# What does OhrA want from a binder? Questions and answers on a designed minibinder

The target is the organic hydroperoxide resistance protein OhrA, from Bacillales.

Target sequence: MSDILYTSTVTAVGGRERKVQSSDGVINLETVLPGSQREESEKATNPEQLFAAAYAACFDSALQIVASKEQVKFDSEVTANVGISEEDEGYRLAIHLQVKGNNIEKSQLEDFVQKANQIWPYSEEKRANMDFTIEVQ

Starting binder sequence: GDDDDDIEALVAMFAALDAVAQQLLQRPNLSEEAKQALQELHDEFLREFDEFLKEYGEDYDDEEEAFFQRLFEFFERFFDFLEEIVLGS

A model of the two together, with the target as the first chain:
Amino acid sequence: MSDILYTSTVTAVGGRERKVQSSDGVINLETVLPGSQREESEKATNPEQLFAAAYAACFDSALQIVASKEQVKFDSEVTANVGISEEDEGYRLAIHLQVKGNNIEKSQLEDFVQKANQIWPYSEEKRANMDFTIEVQ
Amino acid sequence: GDDDDDIEALVAMFAALDAVAQQLLQRPNLSEEAKQALQELHDEFLREFDEFLKEYGEDYDDEEEAFFQRLFEFFERFFDFLEEIVLGS
């Protein structure tokens, strides 16, 4: 088992109008600088959460496209945990995905996850330079 | 049916990436070179996605795999840029 810990520290330091908004307004989140202390009631994000949100959304889309091509419908849930680990030569990204499915056999979900992972979003060479793991639940 | 589910998934992905790009363009810690690179990438993303939606909804269903491959390659470049931002911050 690796000693690497996933951490995403959400912190708030007085900043002005820090937000994430989509062009259509669907996403409208406040952001905070890393390293600040946050109360749970403060709804703000940071670059690590933004990476995790983008990654989870993209992986879920790839998973559904793989399933659609095999004419399988199921309800998916992808959770991405993103952190930074320190190695001998510097820092690298640490990504852990958790994938759940309803109305699908686990073995079939594992097959779809493997196929989605082959096409999205990083090549195997790029992922080899990350601490990357996927857990099918 | 099936095409609608794929389009909804792609729109959700687009919205998430667009929001991330817009937030990053507003960060004061990005160099002018990084801001320009992100702006150019974001502009290219908007063009590619608009063209993809037109092609996906027309008579090009047989080329769906090629469309996804092109889009996935663009998103990989976007995630490479995001990674640089995360690790450089």
């Amino acid at each position: 088992m690796s000693d690497i810990l996933y951490t995403s520290t959400v912190t708030a330091v007085g900043g002005r109008e820090r937000k994430v908004q989509s062009s259509d307004g669907v996403i409208n989140l406040e952001t905070v600088l890393p390293g600040s202390q946050r109360e749970e009631s403060e709804k703000a994000t940071n670059p690590e959460q933004l990476f995790a949100a983008a990654y989870a959304a993209c992986f879920d889309s790839a998973l559904q496209i793989v399933a659609s091509k095999e004419q399988v419908k199921f309800d998916s849930e992808v959770t991405a945990n993103v952190g930074i680990s320190e190695e001998d030569e510097g820092y690298r990204l640490a990504i852990h995905l958790q994938v759940k499915g309803n109305n699908i056999e686990k073995s079939q979900l594992e097959d779809f996850v493997q196929k989605a992972n082959q096409i999205w979003p990083y090549s195997e060479e790029k992922r080899a330079n990350m601490d990357f793991t996927i857990e099918v639940q | 049916g099936d095409d609608d589910d794929d389009i909804e998934a792609l729109v959700a992905m687009f919205a998430a990436l667009d929001a991330v790009a817009q937030q990053l363009l507003q960060r004061p810690n990005l160099s002018e070179e990084a801001k320009q690179a992100l702006q150019e990438l974001h502009d290219e993303f908007l063009r590619e996605f608009d063209e993809f939606l037109k092609e996906y909804g027309e008579d090009y269903d047989d080329e769906e795999e090629a469309f996804f491959q092109r889009l996935f390659e663009f998103f990989e470049r976007f995630f490479d840029f995001l990674e640089e931002i995360v690790l450089g911050s």

Every structure and every outcome below is computed, not measured, so read each effect on binding as a prediction.

## Step 1: D5I

Thinking about D5I for the binder. Is it worth it? Asp5 sits in the binder's first helix and forms a salt bridge with the target's Lys73. The mutation swaps this acid for a greasy, branched side chain.

Result: Probably not; binding is predicted to fall, and the starting design stays the best design so far. The model settles on no reliable pose for the variant, so its new contacts can't be read. A likely reason is that isoleucine's side chain can offer Lys73 neither a charge nor a hydrogen bond.

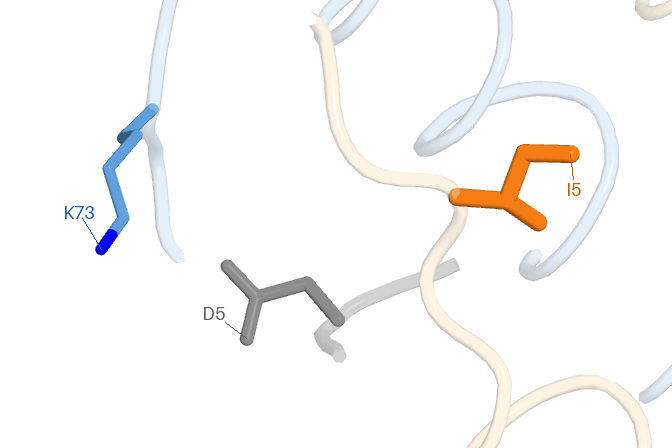
D5I with the target's Lys73, the variant laid onto the earlier design's pose; the old side chain is gray, the new one orange and the target residue blue. Dashes in these pictures mark polar contacts in a single prediction; the discussion ignores those that don't recur across predictions.

## Step 2: F75Y

Would F75Y damage the interface between this binder and the target? Phe75, in the binder's third helix, rests against the target's Trp120. Tyrosine keeps the ring and adds a hydroxyl.

Result: Yes, binding likely suffers, and the mutation is dropped. No trustworthy pose emerges to show where Tyr75 goes. The added hydroxyl may be unwelcome where the original contact is nonpolar.

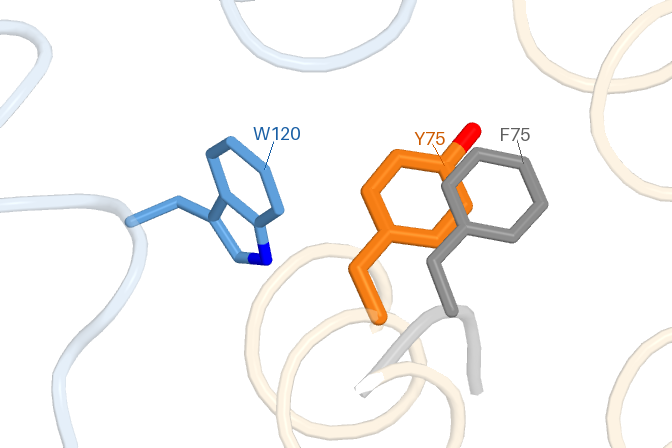
F75Y with the target's Trp120.

## Step 3: Q23D and F72H

Is it correct to say that the variant with Q23D and F72H outperforms the best design so far? In the first helix, Gln23 lies against the target's Val20, Thr31 and Leu50 and hydrogen-bonds to Thr31. In the third, Phe72 covers Ile119 and Trp120.

Result: Incorrect; it is predicted to underperform, and neither mutation is kept. The variant's pose is too uncertain to read. Aspartate is shorter than glutamine and charged, which may suit Val20 and Leu50 poorly, but the pair was tested together and the blame can't be divided.

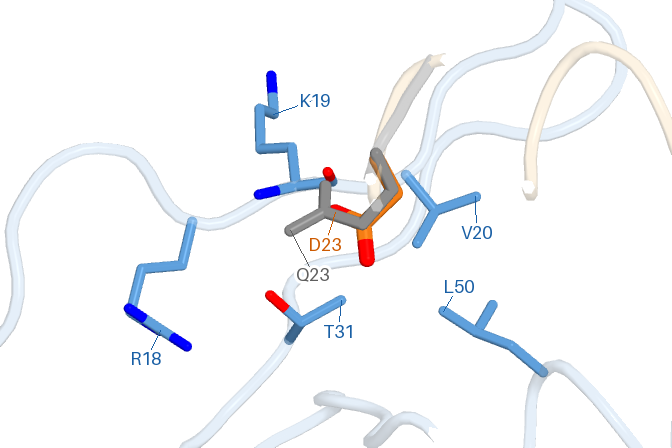
Q23D with the target's Arg18, Lys19, Val20, Thr31 and Leu50, the variant laid onto the earlier design's pose.

## Step 4: L17R

Thinking about L17R for the binder. Worth it? Leu17 is on the first helix, where it nestles against the target's Ala54 and Cys58. Arginine is longer and positively charged.

Result: Probably not; weaker binding is predicted, and Leu17 stays. The modelled complex is not dependable enough to show new contacts. The likely problem is a charge placed against small, largely nonpolar target residues.

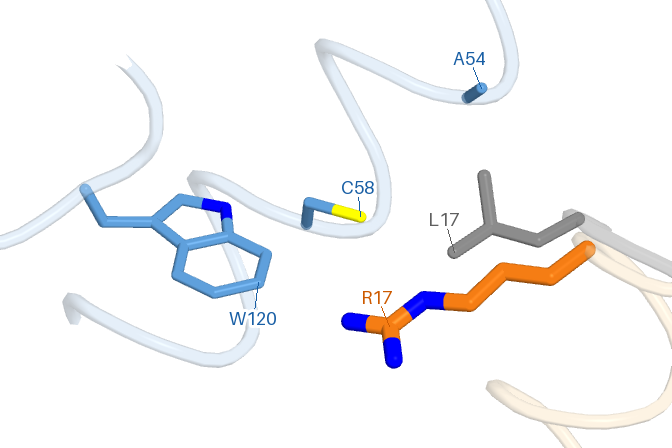
L17R with the target's Ala54, Cys58 and Trp120, the variant laid onto the earlier design's pose.

## Step 5: F68I and L87I

Would F68I and L87I together damage the interface? Both positions are in the third helix. Phe68 lies along the target's Lys69, while Leu87 touches Arg92 and Leu93. Both replacements remain nonpolar.

Result: Yes, binding likely suffers, and the best design so far is unchanged. With no pose to rely on, the contacts leave the result unexplained. Isoleucine does lack the flat ring of Phe68, but nothing here separates that loss from the change at position 87.

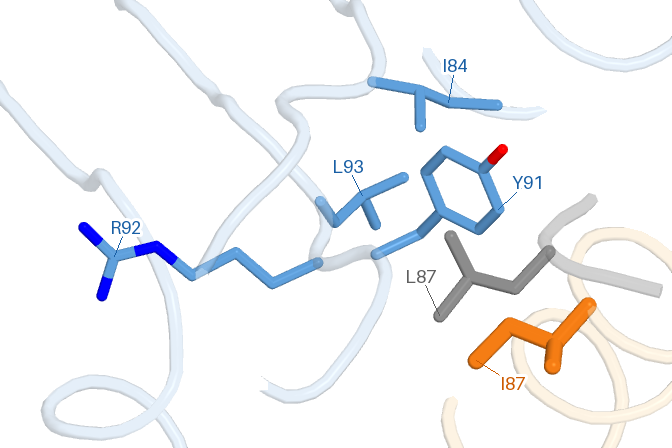
L87I with the target's Ile84, Tyr91, Arg92 and Leu93, the variant laid onto the earlier design's pose.

## Step 6: F79L

Is it correct to say that the F79L variant outperforms the best design so far? Phe79, in the third helix, reaches the target's Phe51, Ala54, Tyr55, Cys58 and Tyr122. Its backbone also hydrogen-bonds to Tyr122.

Result: Incorrect; it is predicted to underperform, so Phe79 stays. The variant's pose can't be trusted in detail. Leucine is smaller and has no aromatic ring, so it probably fills this broad contact less well.

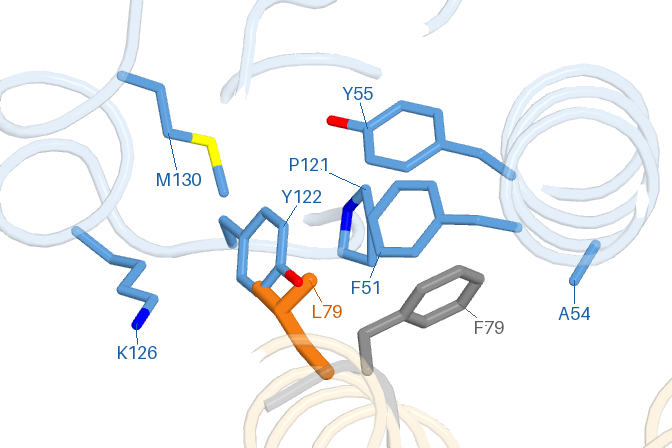
F79L with the target's Phe51, Ala54, Tyr55, Pro121, Tyr122, Lys126 and Met130, the variant laid onto the earlier design's pose.

## Step 7: V86L

Thinking about V86L for the binder. Is it a good idea? Val86, near the end of the third helix, meets the target's Pro47, Glu48, Phe51, Ile84 and Leu93. Leucine is also nonpolar, but slightly larger and branched farther from the backbone.

Result: Probably not; binding is predicted to fall, and Val86 is retained. The model offers no firm pose. Since greasiness is preserved, the shape of the side chain may be what matters.

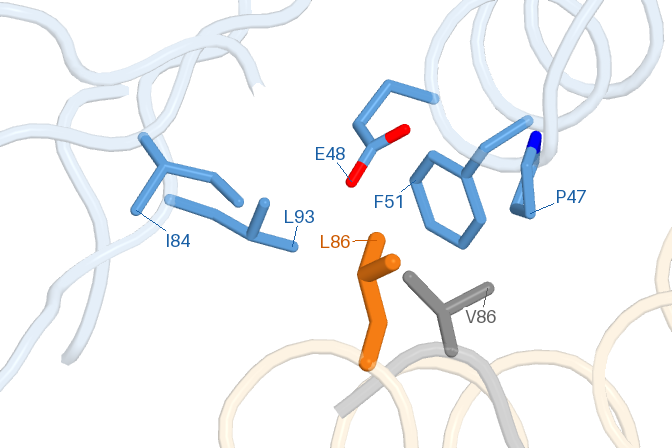
V86L with the target's Pro47, Glu48, Phe51, Ile84 and Leu93.

## Step 8: D5H and E76L

Would D5H and E76L damage the interface? Asp5 is the first-helix partner of the target's Lys73. Glu76, in the third helix, uses its side chain to hydrogen-bond to the backbone of Ser123.

Result: Yes, binding likely suffers, and both original residues remain. No dependable pose shows what replaces their contacts. Leucine's side chain can't hydrogen-bond, a plausible cost at position 76, though D5H may contribute as much or more.

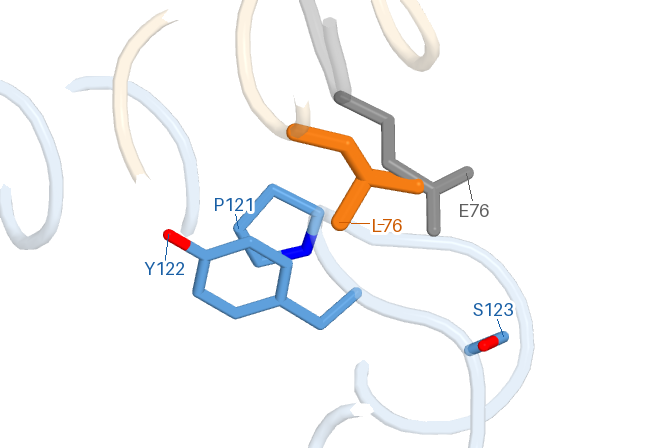
E76L with the target's Pro121, Tyr122 and Ser123, the variant laid onto the earlier design's pose.

## Step 9: L10D and D80E

Is it correct to say that the variant with L10D and D80E outperforms the best design so far? Leu10, in the first helix, sits against the target's Ile65. Asp80, in the third, forms a salt bridge with Lys126; glutamate keeps that charge on a longer side chain.

Result: Incorrect; poorer binding is predicted, and the pair is set aside. The pose is unreliable. L10D puts a negative charge where a nonpolar side chain met Ile65, a likely penalty, but the test doesn't isolate it.

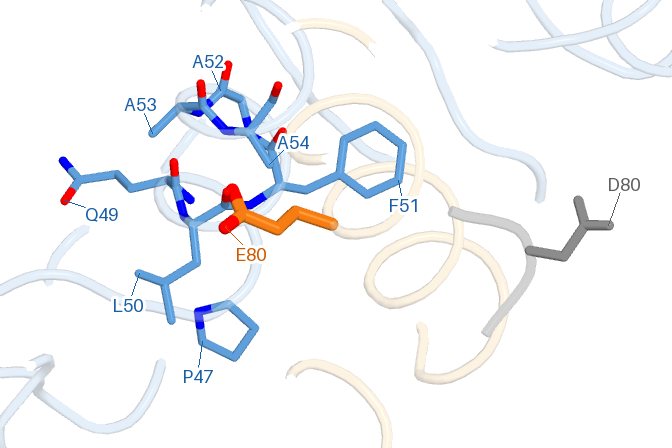
D80E with the target's Pro47, Gln49, Leu50, Phe51, Ala52, Ala53 and Ala54, the variant laid onto the earlier design's pose.

## Step 10: E76A and L82Q

Thinking about E76A and L82Q for the binder. Worth it? Both are in the third helix: Glu76 hydrogen-bonds to the backbone of the target's Ser123, and Leu82 rests on Phe51.

Result: Probably not; binding is predicted to fall, and the best design so far stands. Again the model finds no convincing pose. Alanine can't replace the side-chain hydrogen bond, and glutamine is more polar than Phe51 would seem to favor; either could matter.

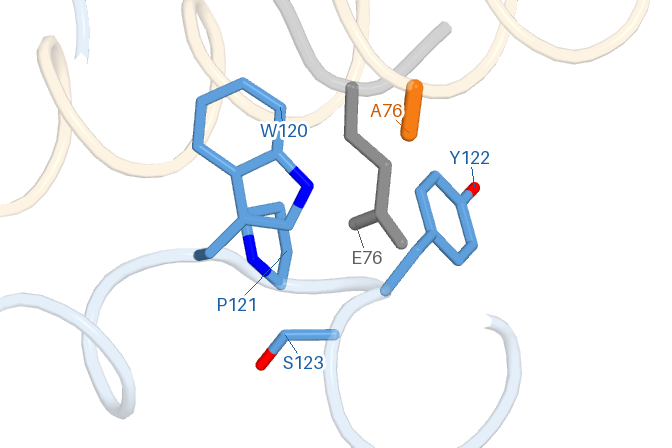
E76A with the target's Trp120, Pro121, Tyr122 and Ser123.

## Step 11: V86Y

Would V86Y damage the interface? Val86 still touches the target's Pro47, Glu48, Phe51, Ile84 and Leu93. Tyrosine brings a large ring and a hydroxyl.

Result: Yes, binding likely suffers, and valine stays. The variant's placement is unresolved. Tyrosine may simply be too big for the space that valine occupies.

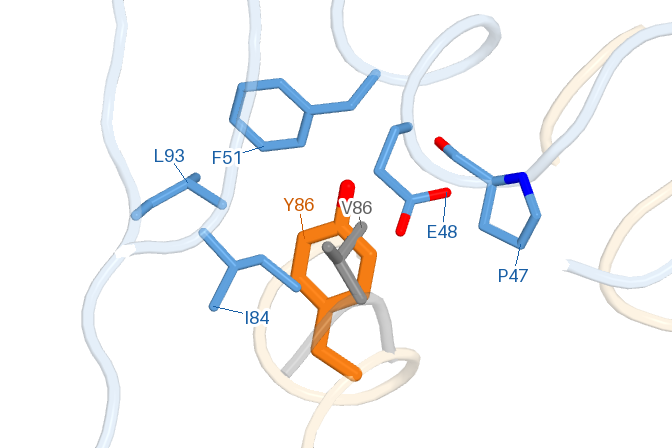
V86Y with the target's Pro47, Glu48, Phe51, Ile84 and Leu93, the variant laid onto the earlier design's pose.

## Step 12: V86I and L87F

Is it correct to say that the variant with V86I and L87F outperforms the best design so far? These neighbors close the third helix. Val86 meets the target's Pro47, Glu48, Phe51, Ile84 and Leu93; Leu87 touches Arg92 and Leu93. Both positions gain bulk and stay nonpolar.

Result: Incorrect; it is predicted to underperform, and neither mutation is carried forward. Without a reliable pose, the contacts can't say which change is at fault, or whether the combination is.

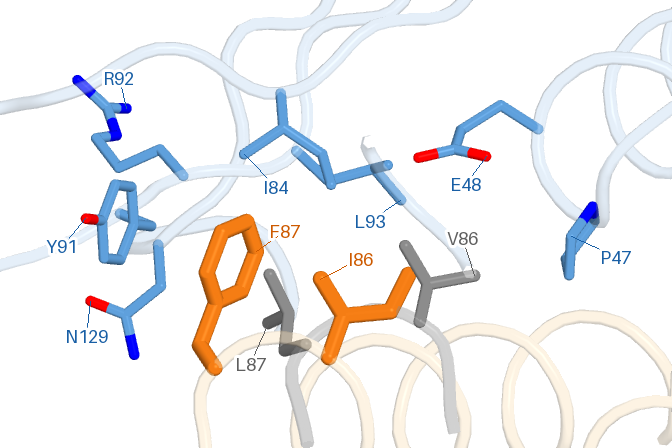
L87F and V86I with the target's Pro47, Glu48, Ile84, Tyr91, Arg92, Leu93 and Asn129.

## Step 13: A15F

Thinking about A15F for the binder. Worth it? Ala15, in the first helix, makes only a marginal contact with the target's Ile27. Phenylalanine is far larger.

Result: Probably not; binding is predicted to fall, and Ala15 is kept. The pose is too doubtful to reveal new contacts. Crowding by the large ring is a reasonable guess, no more.

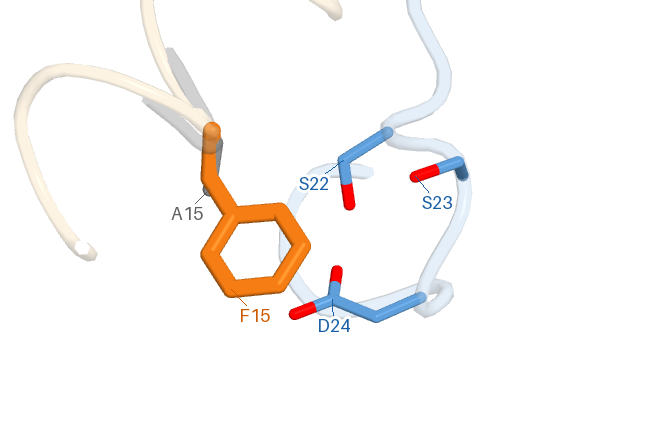
A15F with the target's Ser22, Ser23 and Asp24, the variant laid onto the earlier design's pose.

## Step 14: R27Y

Would R27Y damage the interface? Arg27 lies in the loop after the first helix and only grazes the target's Pro47. The mutation trades a flexible positive charge for an aromatic ring.

Result: No, it likely benefits binding, and by a large margin; this becomes the best design so far. Tyr27 now rests on Thr45 and Pro47. The whole pose shifts, bringing Ala15 and Asp18 against Pro34, while Val86 loses Phe51. An aromatic ring suits proline well, which may explain part of the gain.

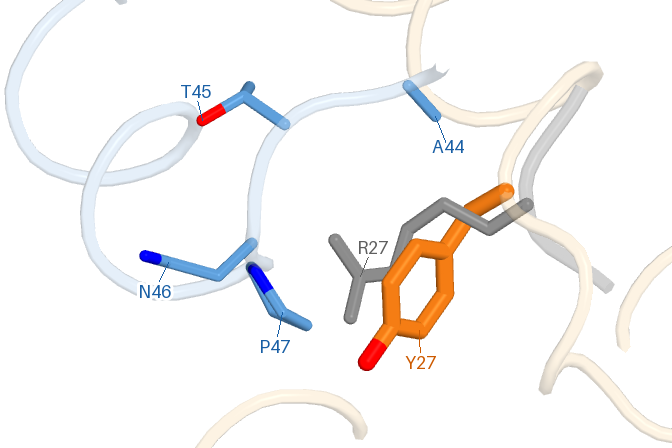
R27Y with the target's Ala44, Thr45, Asn46 and Pro47, the old binder laid onto the new pose.

## Step 15: L46I and L82F

Is it correct to say that the variant with L46I and L82F outperforms the best design so far? Leu46, in the second helix, touches the target's Pro34 and Gly35. Leu82, in the third, still sits on Phe51.

Result: Incorrect; it is predicted to underperform, and the R27Y design remains the one to beat. Phe82 keeps Phe51, but Ile46 has no lasting contact with the target. The binder's Ala15 and Phe49 also leave Pro34, and Glu83 loses a hydrogen bond to Tyr122. Weaker contact around Pro34 may be the cause, though the two mutations aren't separated.

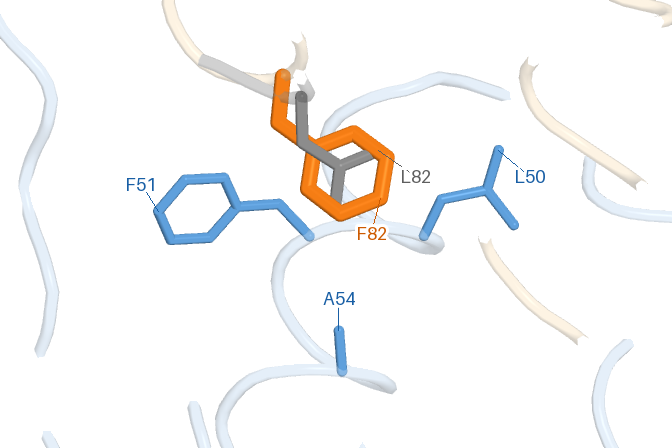
L82F with the target's Leu50, Phe51 and Ala54.

## Step 16: F75L and V86I

Thinking about F75L and V86I for the binder. Worth it? In the shifted pose, Phe75 has no consistent target contact, while Val86 touches the target's Pro47, Glu48, Ile84 and Leu93.

Result: Probably, yes. A gain in binding is predicted, and both mutations are carried forward. Leu75 meets Cys58, Trp120 and Pro121, and Ile86 adds Phe51 to valine's contacts. The binder's Leu10, Phe68 and Leu71 also reach Trp120, though Phe79 leaves it. Better nonpolar contact is the likely reason, with credit shared between the two.

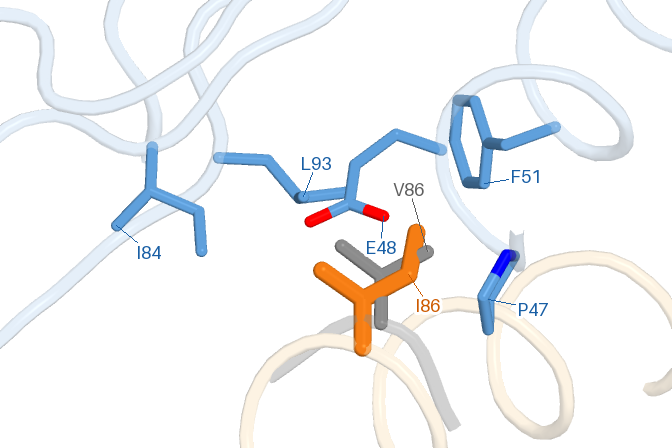
V86I with the target's Pro47, Glu48, Phe51, Ile84 and Leu93.

## Step 17: A9N

Would A9N damage the interface? Ala9, in the first helix, lies against the target's Ser61, and its backbone hydrogen-bonds to that residue. Asparagine is larger and polar.

Result: Yes, binding likely suffers, and Ala9 stays. Asn9 hydrogen-bonds to Arg18 instead, and the contacts with Ser61 are gone. The bigger side chain may prevent the close approach that alanine allows.

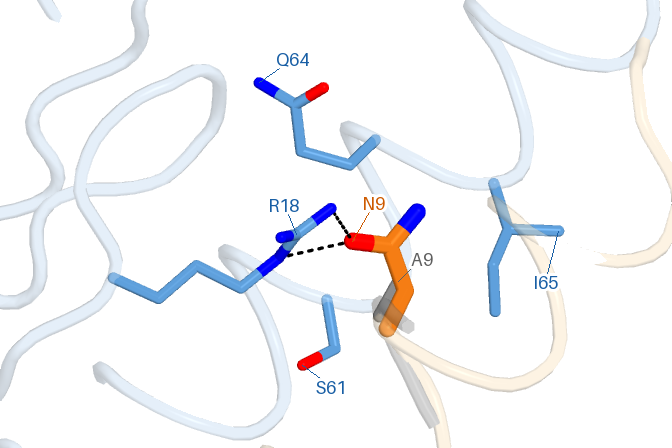
A9N with the target's Arg18, Ser61, Gln64 and Ile65.

## Step 18: D5Q and F72K

Is it correct to say that the variant with D5Q and F72K outperforms the best design so far? Asp5 holds its salt bridge with the target's Lys73. Phe72 covers Ile119, Trp120, Tyr122 and Ser123, so lysine would replace a broad aromatic contact.

Result: Correct; it is predicted to outperform, and both mutations are kept. The side chain of Gln5 hydrogen-bonds to the backbone of Gln64 and Val72, and Gln5 also bonds to Gln64 and touches Ser68. Lys72 makes only slight contact. The new hydrogen bonds may outweigh the lost salt bridge, but the share owed to F72K is unknown.

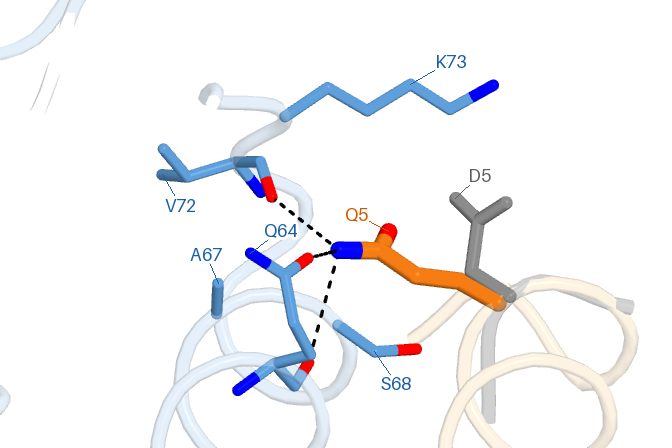
D5Q with the target's Gln64, Ala67, Ser68, Val72 and Lys73.

## Step 19: L75D

Thinking about L75D for the binder. Worth it? Leu75, introduced in step 16, sits against the target's Cys58 and Trp120. Aspartate is shorter and charged.

Result: Probably not; binding is predicted to fall, and Leu75 remains. Asp75 hydrogen-bonds to Trp120 but loses Cys58. Elsewhere, Leu10 leaves Trp120 and Glu64 loses its salt bridge with Lys69. A charge is probably a poor substitute for leucine in this nonpolar spot.

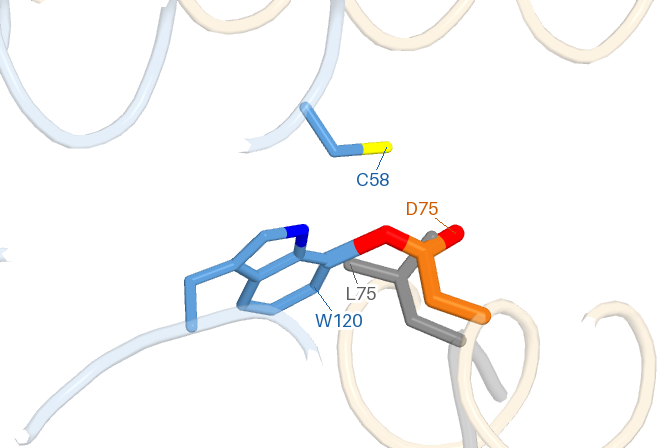
L75D with the target's Cys58 and Trp120.

## Which design is best, and what does this target want?

The best design overall comes from step 18. It carries D5Q, R27Y, F72K, F75L and V86I, and is predicted to bind far better than the start.

Final binder sequence: GDDDQDIEALVAMFAALDAVAQQLLQYPNLSEEAKQALQELHDEFLREFDEFLKEYGEDYDDEEEAFFQRLKEFLERFFDFLEEIILGS

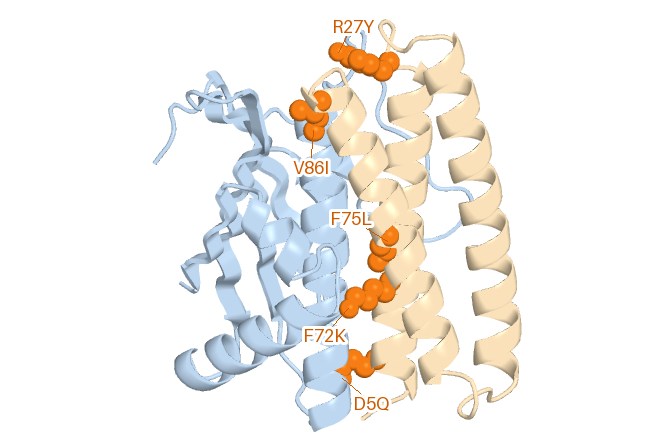
The whole final complex, with the target pale blue, the binder pale orange and the side chains that differ from the start shown as orange spheres.

The predictions favor a nonpolar core built from the binder's first and third helices. Leu17 and Phe79 meet the target's Ala54 and Cys58, and Phe79 also covers Phe51 and Tyr122; a charge at 17 or a smaller side chain at 79 is predicted to hurt. Position 75 favors leucine beside Cys58 and Trp120, over tyrosine or aspartate, though leucine's gain came alongside V86I.

Position 86 needs a compact, branched side chain against Pro47, Phe51, Ile84 and Leu93. Leucine and tyrosine fare worse than valine; isoleucine does well with F75L but not with L87F, so its value seems to depend on context. Position 27 favors an aromatic ring over Pro47, the clearest single gain.

Around the edge, polar groups help when they find partners. Gln5 reaches Gln64 and Val72, while the binder's Glu64, Asp80 and Glu83 pair with the target's Lys69 and Lys126. Small Ala9 suits Ser61 better than asparagine does. Position 72 tolerates lysine beside D5Q, so an aromatic residue there is not essential.

What should be avoided? Chiefly, charges facing the nonpolar core and bulk where the helix runs close to the target. Advice on positions 10, 23, 46, 68, 76, 82 and 87 is more tentative, because their mutations were tried only in pairs.